# Side-chain swaps in a minibinder for a MarR family regulator

One phenylalanine on the target, a MarR family transcriptional regulator, lies where both helices of an 89-residue minibinder can reach it.

Target sequence: MDRMIATAQFGQQDIARRMGLNVTDLTCLGFLIEASTAGDSLVAGDLAERARLTTGAVTGVLNRLEKAGYIRRTADPEDRRRVYVVMEETAQGRILEIYGPVYQRLASLFGDYEPEEIAVLADWFTRARALFDEALHEIREGTSASSQTESQTDGTRSRQG

Starting binder: PSIFTYISYFLRPMEKIVKMAYDFFTALKEAEEEDDEDEEEKEERRRRLMEPFILAMILDFFRFNNFMAFFLYDLSDDEEEDDDDDDDD

Predicted starting complex, target first:
Amino acid sequence: MDRMIATAQFGQQDIARRMGLNVTDLTCLGFLIEASTAGDSLVAGDLAERARLTTGAVTGVLNRLEKAGYIRRTADPEDRRRVYVVMEETAQGRILEIYGPVYQRLASLFGDYEPEEIAVLADWFTRARALFDEALHEIREGTSASSQTESQTDGTRSRQG
Amino acid sequence: PSIFTYISYFLRPMEKIVKMAYDFFTALKEAEEEDDEDEEEKEERRRRLMEPFILAMILDFFRFNNFMAFFLYDLSDDEEEDDDDDDDD
């Protein structure tokens, strides 16, 4: 665990440097990528909350990300104080150029295994994720220990059953 | 965020990556059963199939890297000496 954490920390700084960004900028870019993948658009305030930054700090981050060509900003027509942040169309291609060769090596690691072996690994991750999702639900219901039937979304099934 | 939240964020992209690897290498194995291609054609197909898989891994790595940065940031606030964080972080 400690070696993996240290490796991730150094990799993060190196990634940021190669992209012309600092670590805070890269962290914010990660939140924007996550939102874009989910089909969401973030306003600057959402980003500030997620990254635990002031609104002034987020403005600086967005300026650097836009200058580096990773995002663009679009004003909300209904509220000009609200600015939506959108990933640039070419951002993925630039990311691929920087890190494609490294991840090609990682892809080759999977190629050392038979597909059946990869399927077993996939099954393990599916089961582990489900187990941890169940554990999270139990923890979030810890203050309401009176009912195991109350779900996180408050009884889509429990209320009708 | 709790430790279980961090673990769940790690497991979801890993599940996705491994499933994509399965799909990719299954498709590659099926393609190898056709012997009417020369080596240049096989290499071109491999490149064409590999690029989306690599891109998906990179994007999921950004999710993992962001999760680890959040985890490492919390550790730094608790454990690192003050002289590392004088400049706005």

That residue is Phe110. The binder's first helix runs past it from the target's Phe132 and Phe125, while the second crosses the target's Tyr103 and continues toward Arg52. Every structure and binding outcome here is computed, and none is measured. Each mutant is compared with the parent sequence, the best design so far, and its swaps are kept only if predicted binding improves.

## E15Y/F70I

Is the E15Y/F70I mutant a stronger binder?

Prediction: No, it is weaker. On the first helix, Glu15 forms a salt bridge with target Arg129 and a hydrogen bond with Thr126. Tyrosine loses both, and the bridge from binder Arg12 to target Asp133 also disappears. Ile70 keeps the old phenylalanine's contacts, so the lost polar links are the likelier cause.

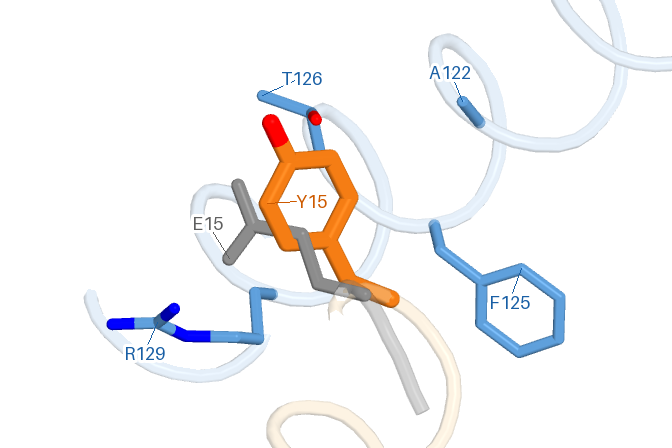
E15Y beside target Phe125, Thr126 and Arg129, with the old side chain gray, the new one orange and target residues blue. Each close-up shows one of several predicted models, with close polar atoms joined by dashes; the discussion ignores those that don't recur across predictions.

## P1V/I54V

Is binding to the target enhanced by P1V/I54V?

Prediction: No, it is essentially unaltered. The binder's first residue makes no lasting contact in either form. On the second helix, the smaller Val54 still reaches target Leu96, Tyr103 and Gln104, as isoleucine does.

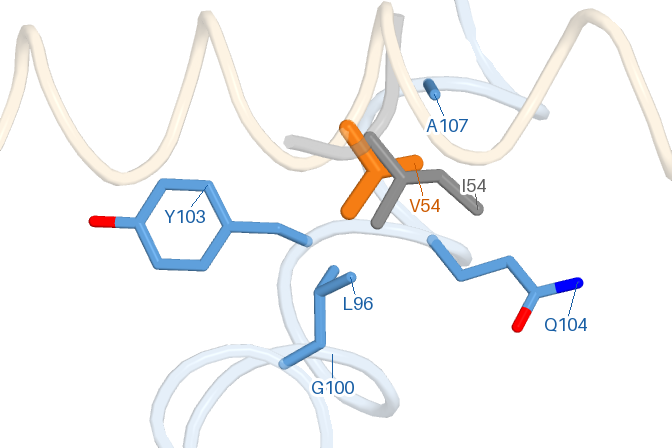
I54V with target Leu96, Tyr103 and Gln104.

## A21L/D74V

Put plainly, does A21L/D74V help or harm binding?

Prediction: It harms it greatly. In the parent sequence, Ala21 rests against target Phe110 and Asp74 pairs with target Arg52. Leucine may crowd the ring, and valine cannot form a salt bridge. The mutant cannot be placed reliably on the target, however, so both explanations are conjecture.

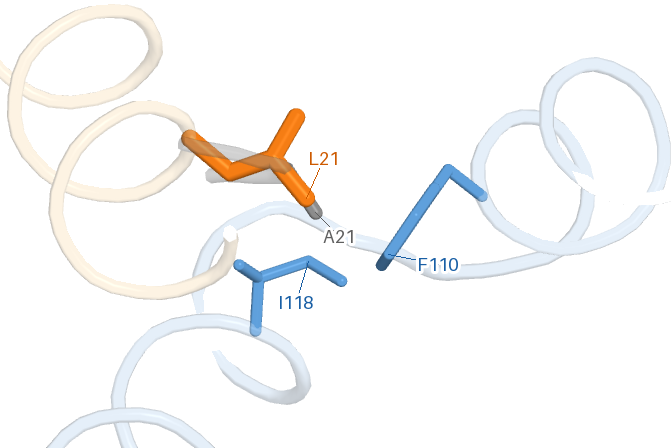
A21L with target Phe110 and Ile118.

## L55W/Y73Q

Does L55W/Y73Q bind less well than the parent sequence?

Prediction: No, it binds better. On the second helix, Leu55 touches target Gln92, whereas tryptophan also covers Ile33, Ile95 and Leu96. Binder position 73 goes from no stable contact to grazing target Arg52. The broad ring on a hydrophobic patch probably matters more, though neither swap is tested alone. Both are carried forward.

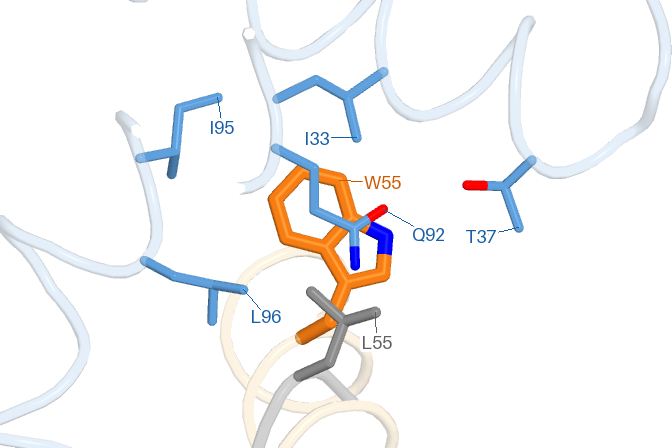
L55W with target Ile33, Gln92, Ile95 and Leu96.

## S8I/F25Y

Does S8I/F25Y make a stronger binder?

Prediction: No, it binds about as well. Ile8 trades serine's hydrogen bond to target Asp133 for packing against Phe132 and Leu136. Binder Tyr25 keeps the ring's contacts and adds hydrogen bonds to the target backbone at Ala107 and Gly111. Some second-helix packing is lost, so gains and losses may cancel.

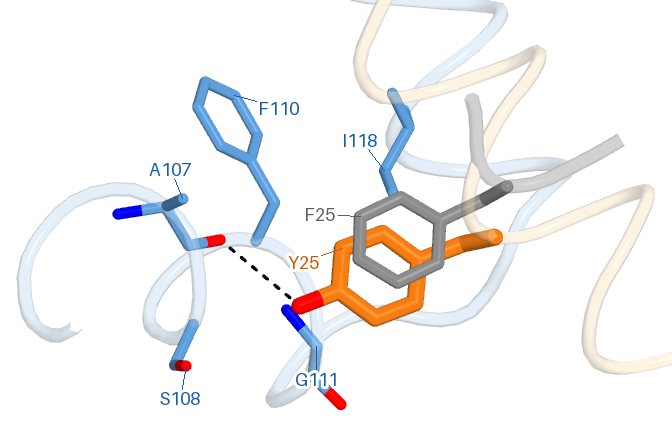
F25Y with target Ala107, Phe110, Gly111 and Ile118.

## F61H/F70D

Does F61H/F70D enhance binding?

Prediction: Yes, it is enhanced. Binder Phe61 only brushes target Tyr103, while histidine hydrogen-bonds to it and lies against Tyr99 too. Binder Asp70 gives up packing on target Phe31, Ala51 and Arg52 for a salt bridge with Arg50. Between them, binder Asn66 gains a hydrogen bond to the backbone of target Gly30.

Polar partners seem to suit the target's tyrosines and arginines here, although the credit cannot be divided between the swaps. Both join the parent sequence.

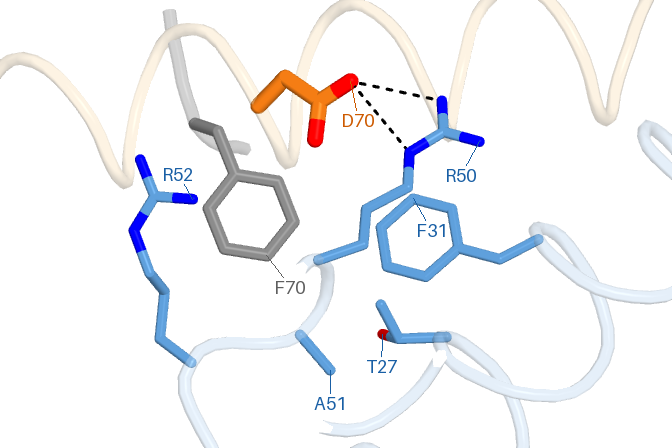
F70D with target Phe31, Arg50 and Arg52.

## F62Y/R63M

Does F62Y/R63M help binding or harm it?

Prediction: It harms it. Binder Phe62 nestles among target Leu26, Gly30, Ile33 and Tyr99. Tyrosine hydrogen-bonds to Tyr99 but leaves Leu26, and binder Asp70 loses its salt bridge. Binder position 63 is marginal before and after, suggesting that the added hydroxyl fits this largely nonpolar pocket poorly.

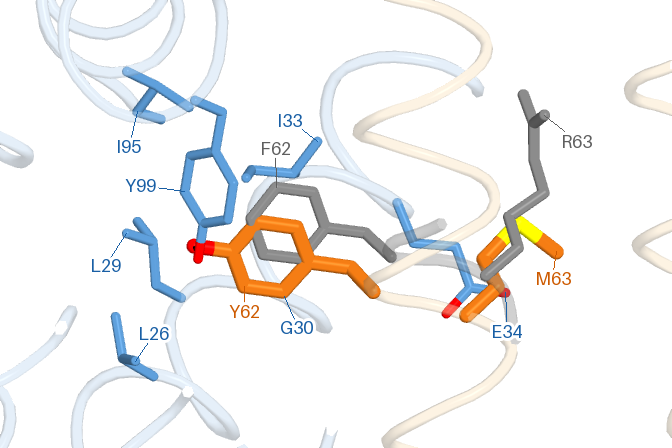
F62Y/R63M with target Leu26, Ile33, Glu34 and Tyr99.

## S8I/R12T

Does S8I/R12T bind less well than the parent sequence?

Prediction: Yes, less well. Binder Ser8 and Arg12 hold target Asp133 through a hydrogen bond and a salt bridge. Both links vanish, though Ile8 gains packing. Since S8I is tolerated alongside F25Y, the likely cost is losing the arginine, or both links together.

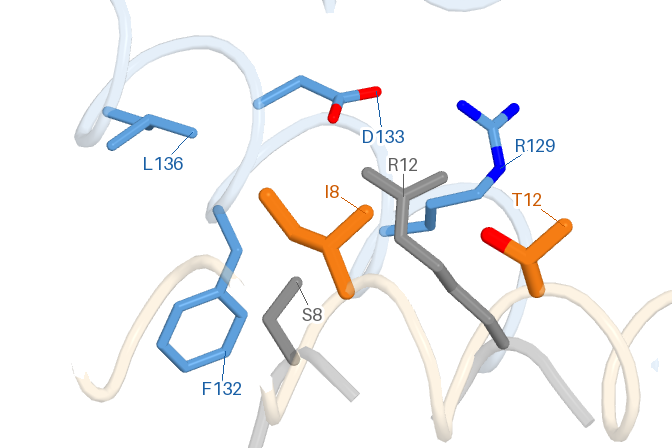
S8I/R12T with target Arg129, Phe132, Asp133 and Leu136.

## S8I/Y22H

Is S8I/Y22H a stronger binder?

Prediction: No, it is about the same. Binder Ile8 again gives up a hydrogen bond and touches target Leu136. Binder His22 covers target Pro115, Ile118 and Ala119 just as tyrosine does, so a smaller ring appears sufficient.

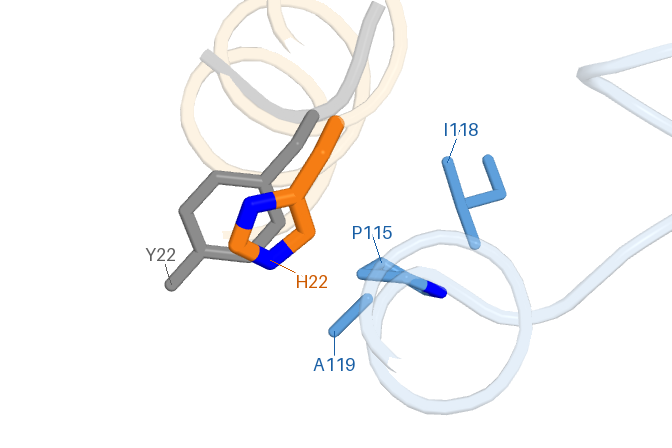
Y22H with target Pro115, Ile118 and Ala119.

## F4D/I7V

Is binding enhanced by F4D/I7V?

Prediction: No, it is diminished. At the start of the first helix, Phe4 and Ile7 both lean on target Phe132. Valine keeps that contact, but aspartate touches target Leu136 instead. A small charged group is probably poor cover for this hydrophobic surface. The distant bridge from binder Asp74 to target Arg52 is also lost.

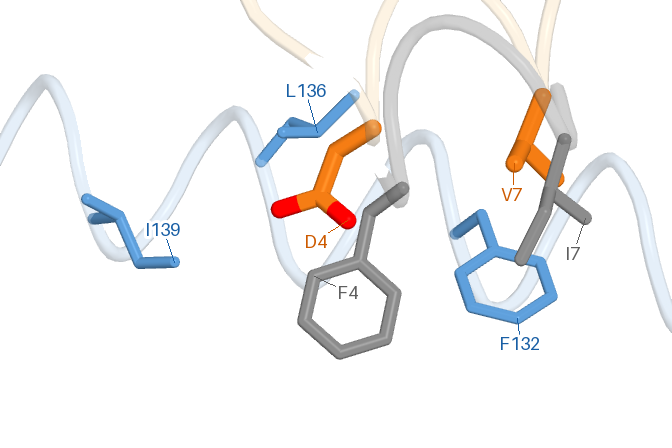
F4D/I7V with target Phe132, Leu136 and Ile139.

## T26S/F62E

In plain terms, does T26S/F62E help or harm binding?

Prediction: It harms it severely. Binder Glu62 hydrogen-bonds to target Tyr99 but loses the ring's contacts with Gly30 and Ile33, and the binder shifts position. Binder residue 26 only skims target Pro115 either way, which points to the charge in a nonpolar pocket as the likely problem.

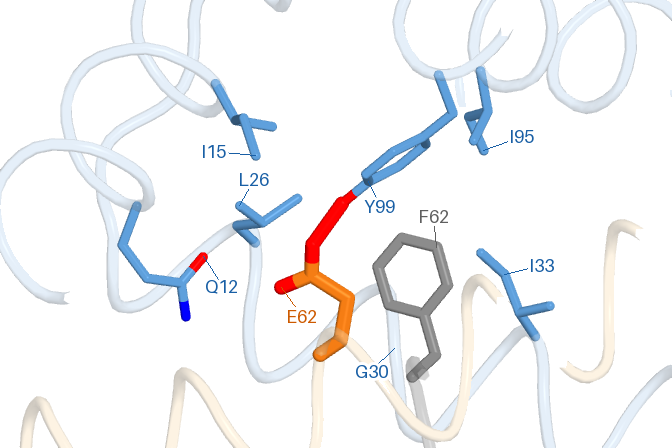
F62E with target Leu26, Gly30, Ile33 and Tyr99.

## M50F/I54R

Does M50F/I54R bind less well than the parent sequence?

Prediction: Yes, far less well. Binder Ile54 sits against target Tyr103 and Gln104, whereas arginine leaves Tyr103 and makes only glancing contacts. Binder Phe50 meets target Gln104 and Ala107 more fully than methionine does, but apparently cannot offset a long, charged side chain replacing a compact hydrophobic one.

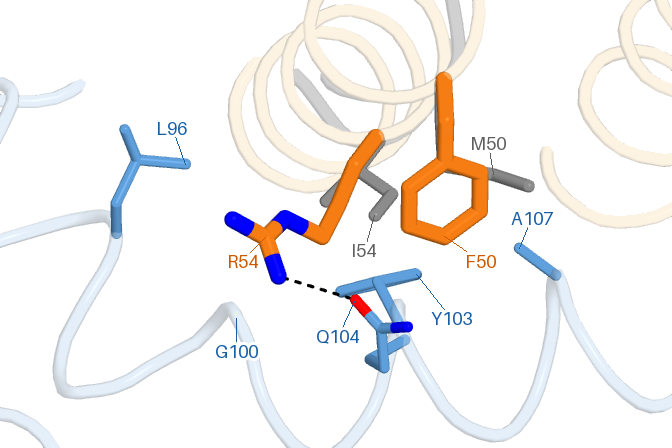
M50F/I54R with target Tyr103, Gln104 and Ala107.

## Y22D/N65F

Is the Y22D/N65F mutant a stronger binder?

Prediction: No, it is weaker. Binder Asp22 retains target Ala119 but loses Pro115 and Ile118, which both tyrosine and histidine reach. Binder Phe65 sits more firmly on target Gln12, yet neighboring binder Asn66 loses its hydrogen bonds to target Gly30 and Glu34. Either swap could be responsible.

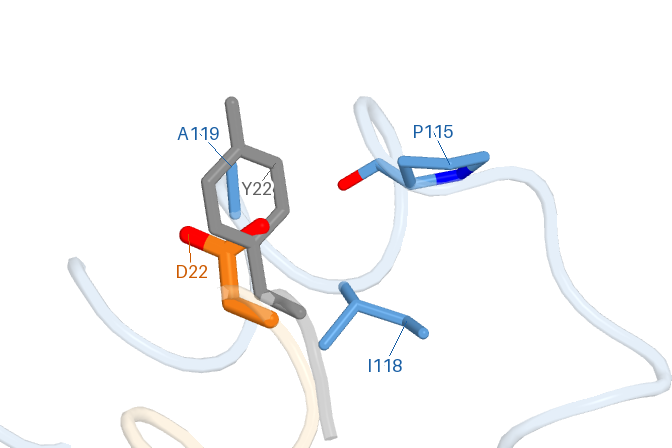
Y22D with target Pro115, Ile118 and Ala119.

## F25S/D70Y

Does F25S/D70Y enhance binding to the target?

Prediction: No, it diminishes it. Binder Ser25 finds a backbone hydrogen bond at target Tyr113 but forfeits the ring's packing on Phe110, Gly111 and Ile118. Binder Tyr70 loses the bridge to target Arg50 and has no lasting partner. Both losses plausibly contribute.

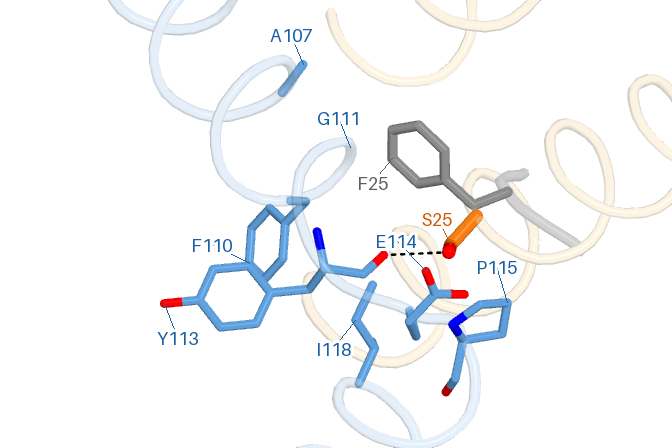
F25S with target Phe110, Gly111, Tyr113 and Ile118.

## T26M/M57I

Is T26M/M57I a help or a harm to binding?

Prediction: A large harm. Binder Met57 reaches target Tyr103 and Leu106, while the shorter, branched isoleucine reaches only Tyr103. Binder Met26 settles on target Pro115, and binder Lys29 loses both that contact and its salt bridge to target Glu114. Lost reach and a displaced lysine may each play a part.

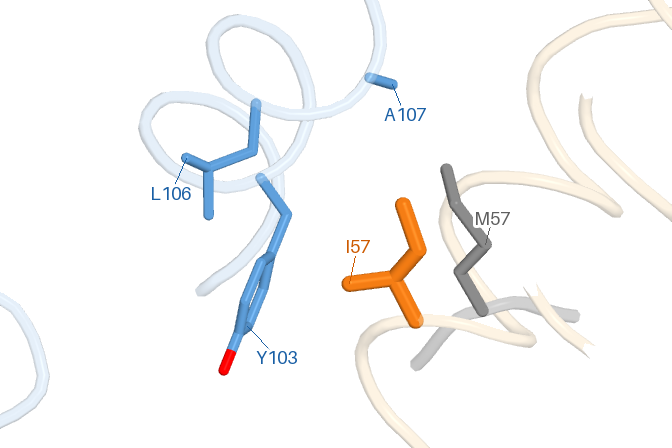
M57I with target Tyr103, Leu106 and Ala107.

## E15T/V18Y

Does E15T/V18Y bind less well than the parent sequence?

Prediction: Yes, less well. Binder Thr15 hydrogen-bonds to the backbone of target Phe125 but lacks glutamate's bridge to Arg129, and binder Arg12 again loses its bridge. Binder Tyr18 keeps valine's partners. The resemblance to E15Y suggests that the glutamate matters, though tyrosine's bulk could also cost something.

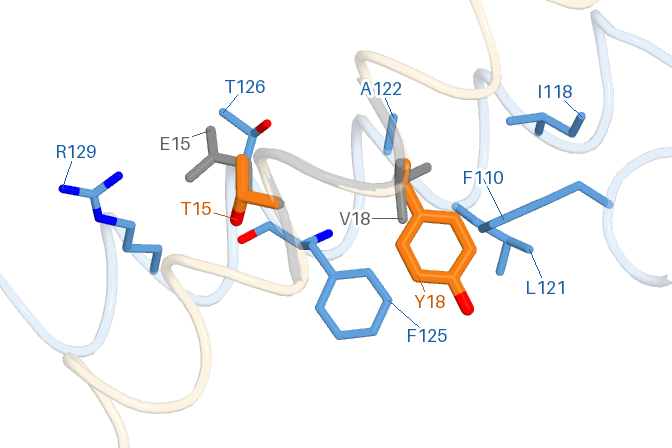
E15T/V18Y with target Phe110, Phe125, Thr126 and Arg129.

## F62Y/Q73L

Does F62Y/Q73L make a stronger binder?

Prediction: No, a far weaker one. Here binder Tyr62 keeps target Leu26 and Gly30 but loses Ile33 and Tyr99. Binder Gln73 rests on target Arg52 in the parent sequence, and leucine lets go of it. The hydroxyl again seems ill suited to the pocket, and the second swap may deepen the loss.

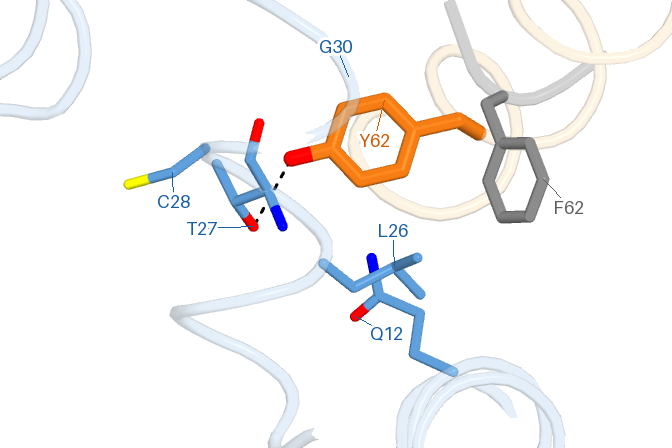
F62Y with target Leu26, Thr27 and Gly30, the old binder superimposed on the new pose.

## F4I/Q73H

Is binding enhanced by F4I/Q73H?

Prediction: No, it is essentially unchanged. Binder Ile4 keeps target Phe132 and adds Leu136, so a hydrophobic side chain seems adequate without a ring. Binder His73 lies against target Arg52 as glutamine does.

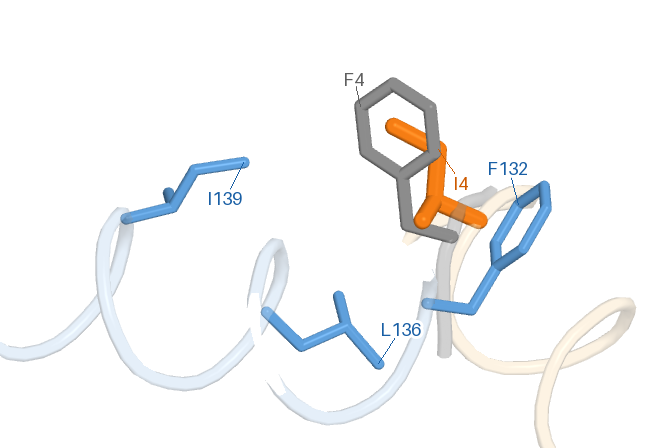
F4I with target Phe132, Leu136 and Ile139.

## What this target wants from a binder

The best design carries L55W/F61H/F70D/Y73Q. It is predicted to bind far better than the starting binder, and its interface is modelled with confidence.

Final binder: PSIFTYISYFLRPMEKIVKMAYDFFTALKEAEEEDDEDEEEKEERRRRLMEPFIWAMILDHFRFNNFMADFLQDLSDDEEEDDDDDDDD

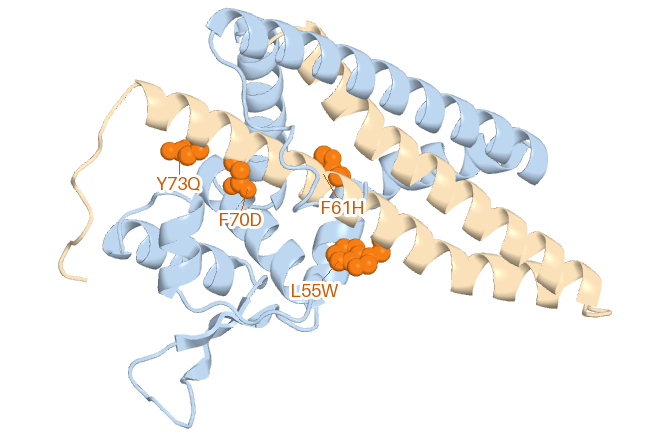
The whole final complex, with the target pale blue, the binder pale orange and the L55W/F61H/F70D/Y73Q side chains as orange spheres.

On the binder's first helix, the predictions favor a hydrophobic face at positions 4, 7, 11, 14, 17, 18 and 21 against target Phe132, Phe125 and Phe110, followed by rings at 22 and 25. Alongside it, binder Arg12, Glu15 and Lys29 pair with target Asp133, Arg129 and Glu114, respectively.

On the second helix, they favor isoleucine or valine at 54, tryptophan at 55, methionine at 57 and phenylalanine at 62. Polar groups complete the fit, with binder His61 bonding to target Tyr103 and aspartates at 70, 74 and 77 facing target Arg50 and Arg52.

The predictions argue against a hydroxyl or negative charge at binder position 62, charged replacements at 4, 22 or 54, a small residue at 25, broken salt bridges and, less certainly, extra bulk at 21. Because all swaps come in pairs, each single-position preference remains an inference. Across the site, a new hydrogen bond does not appear to repay the loss of a well-packed ring.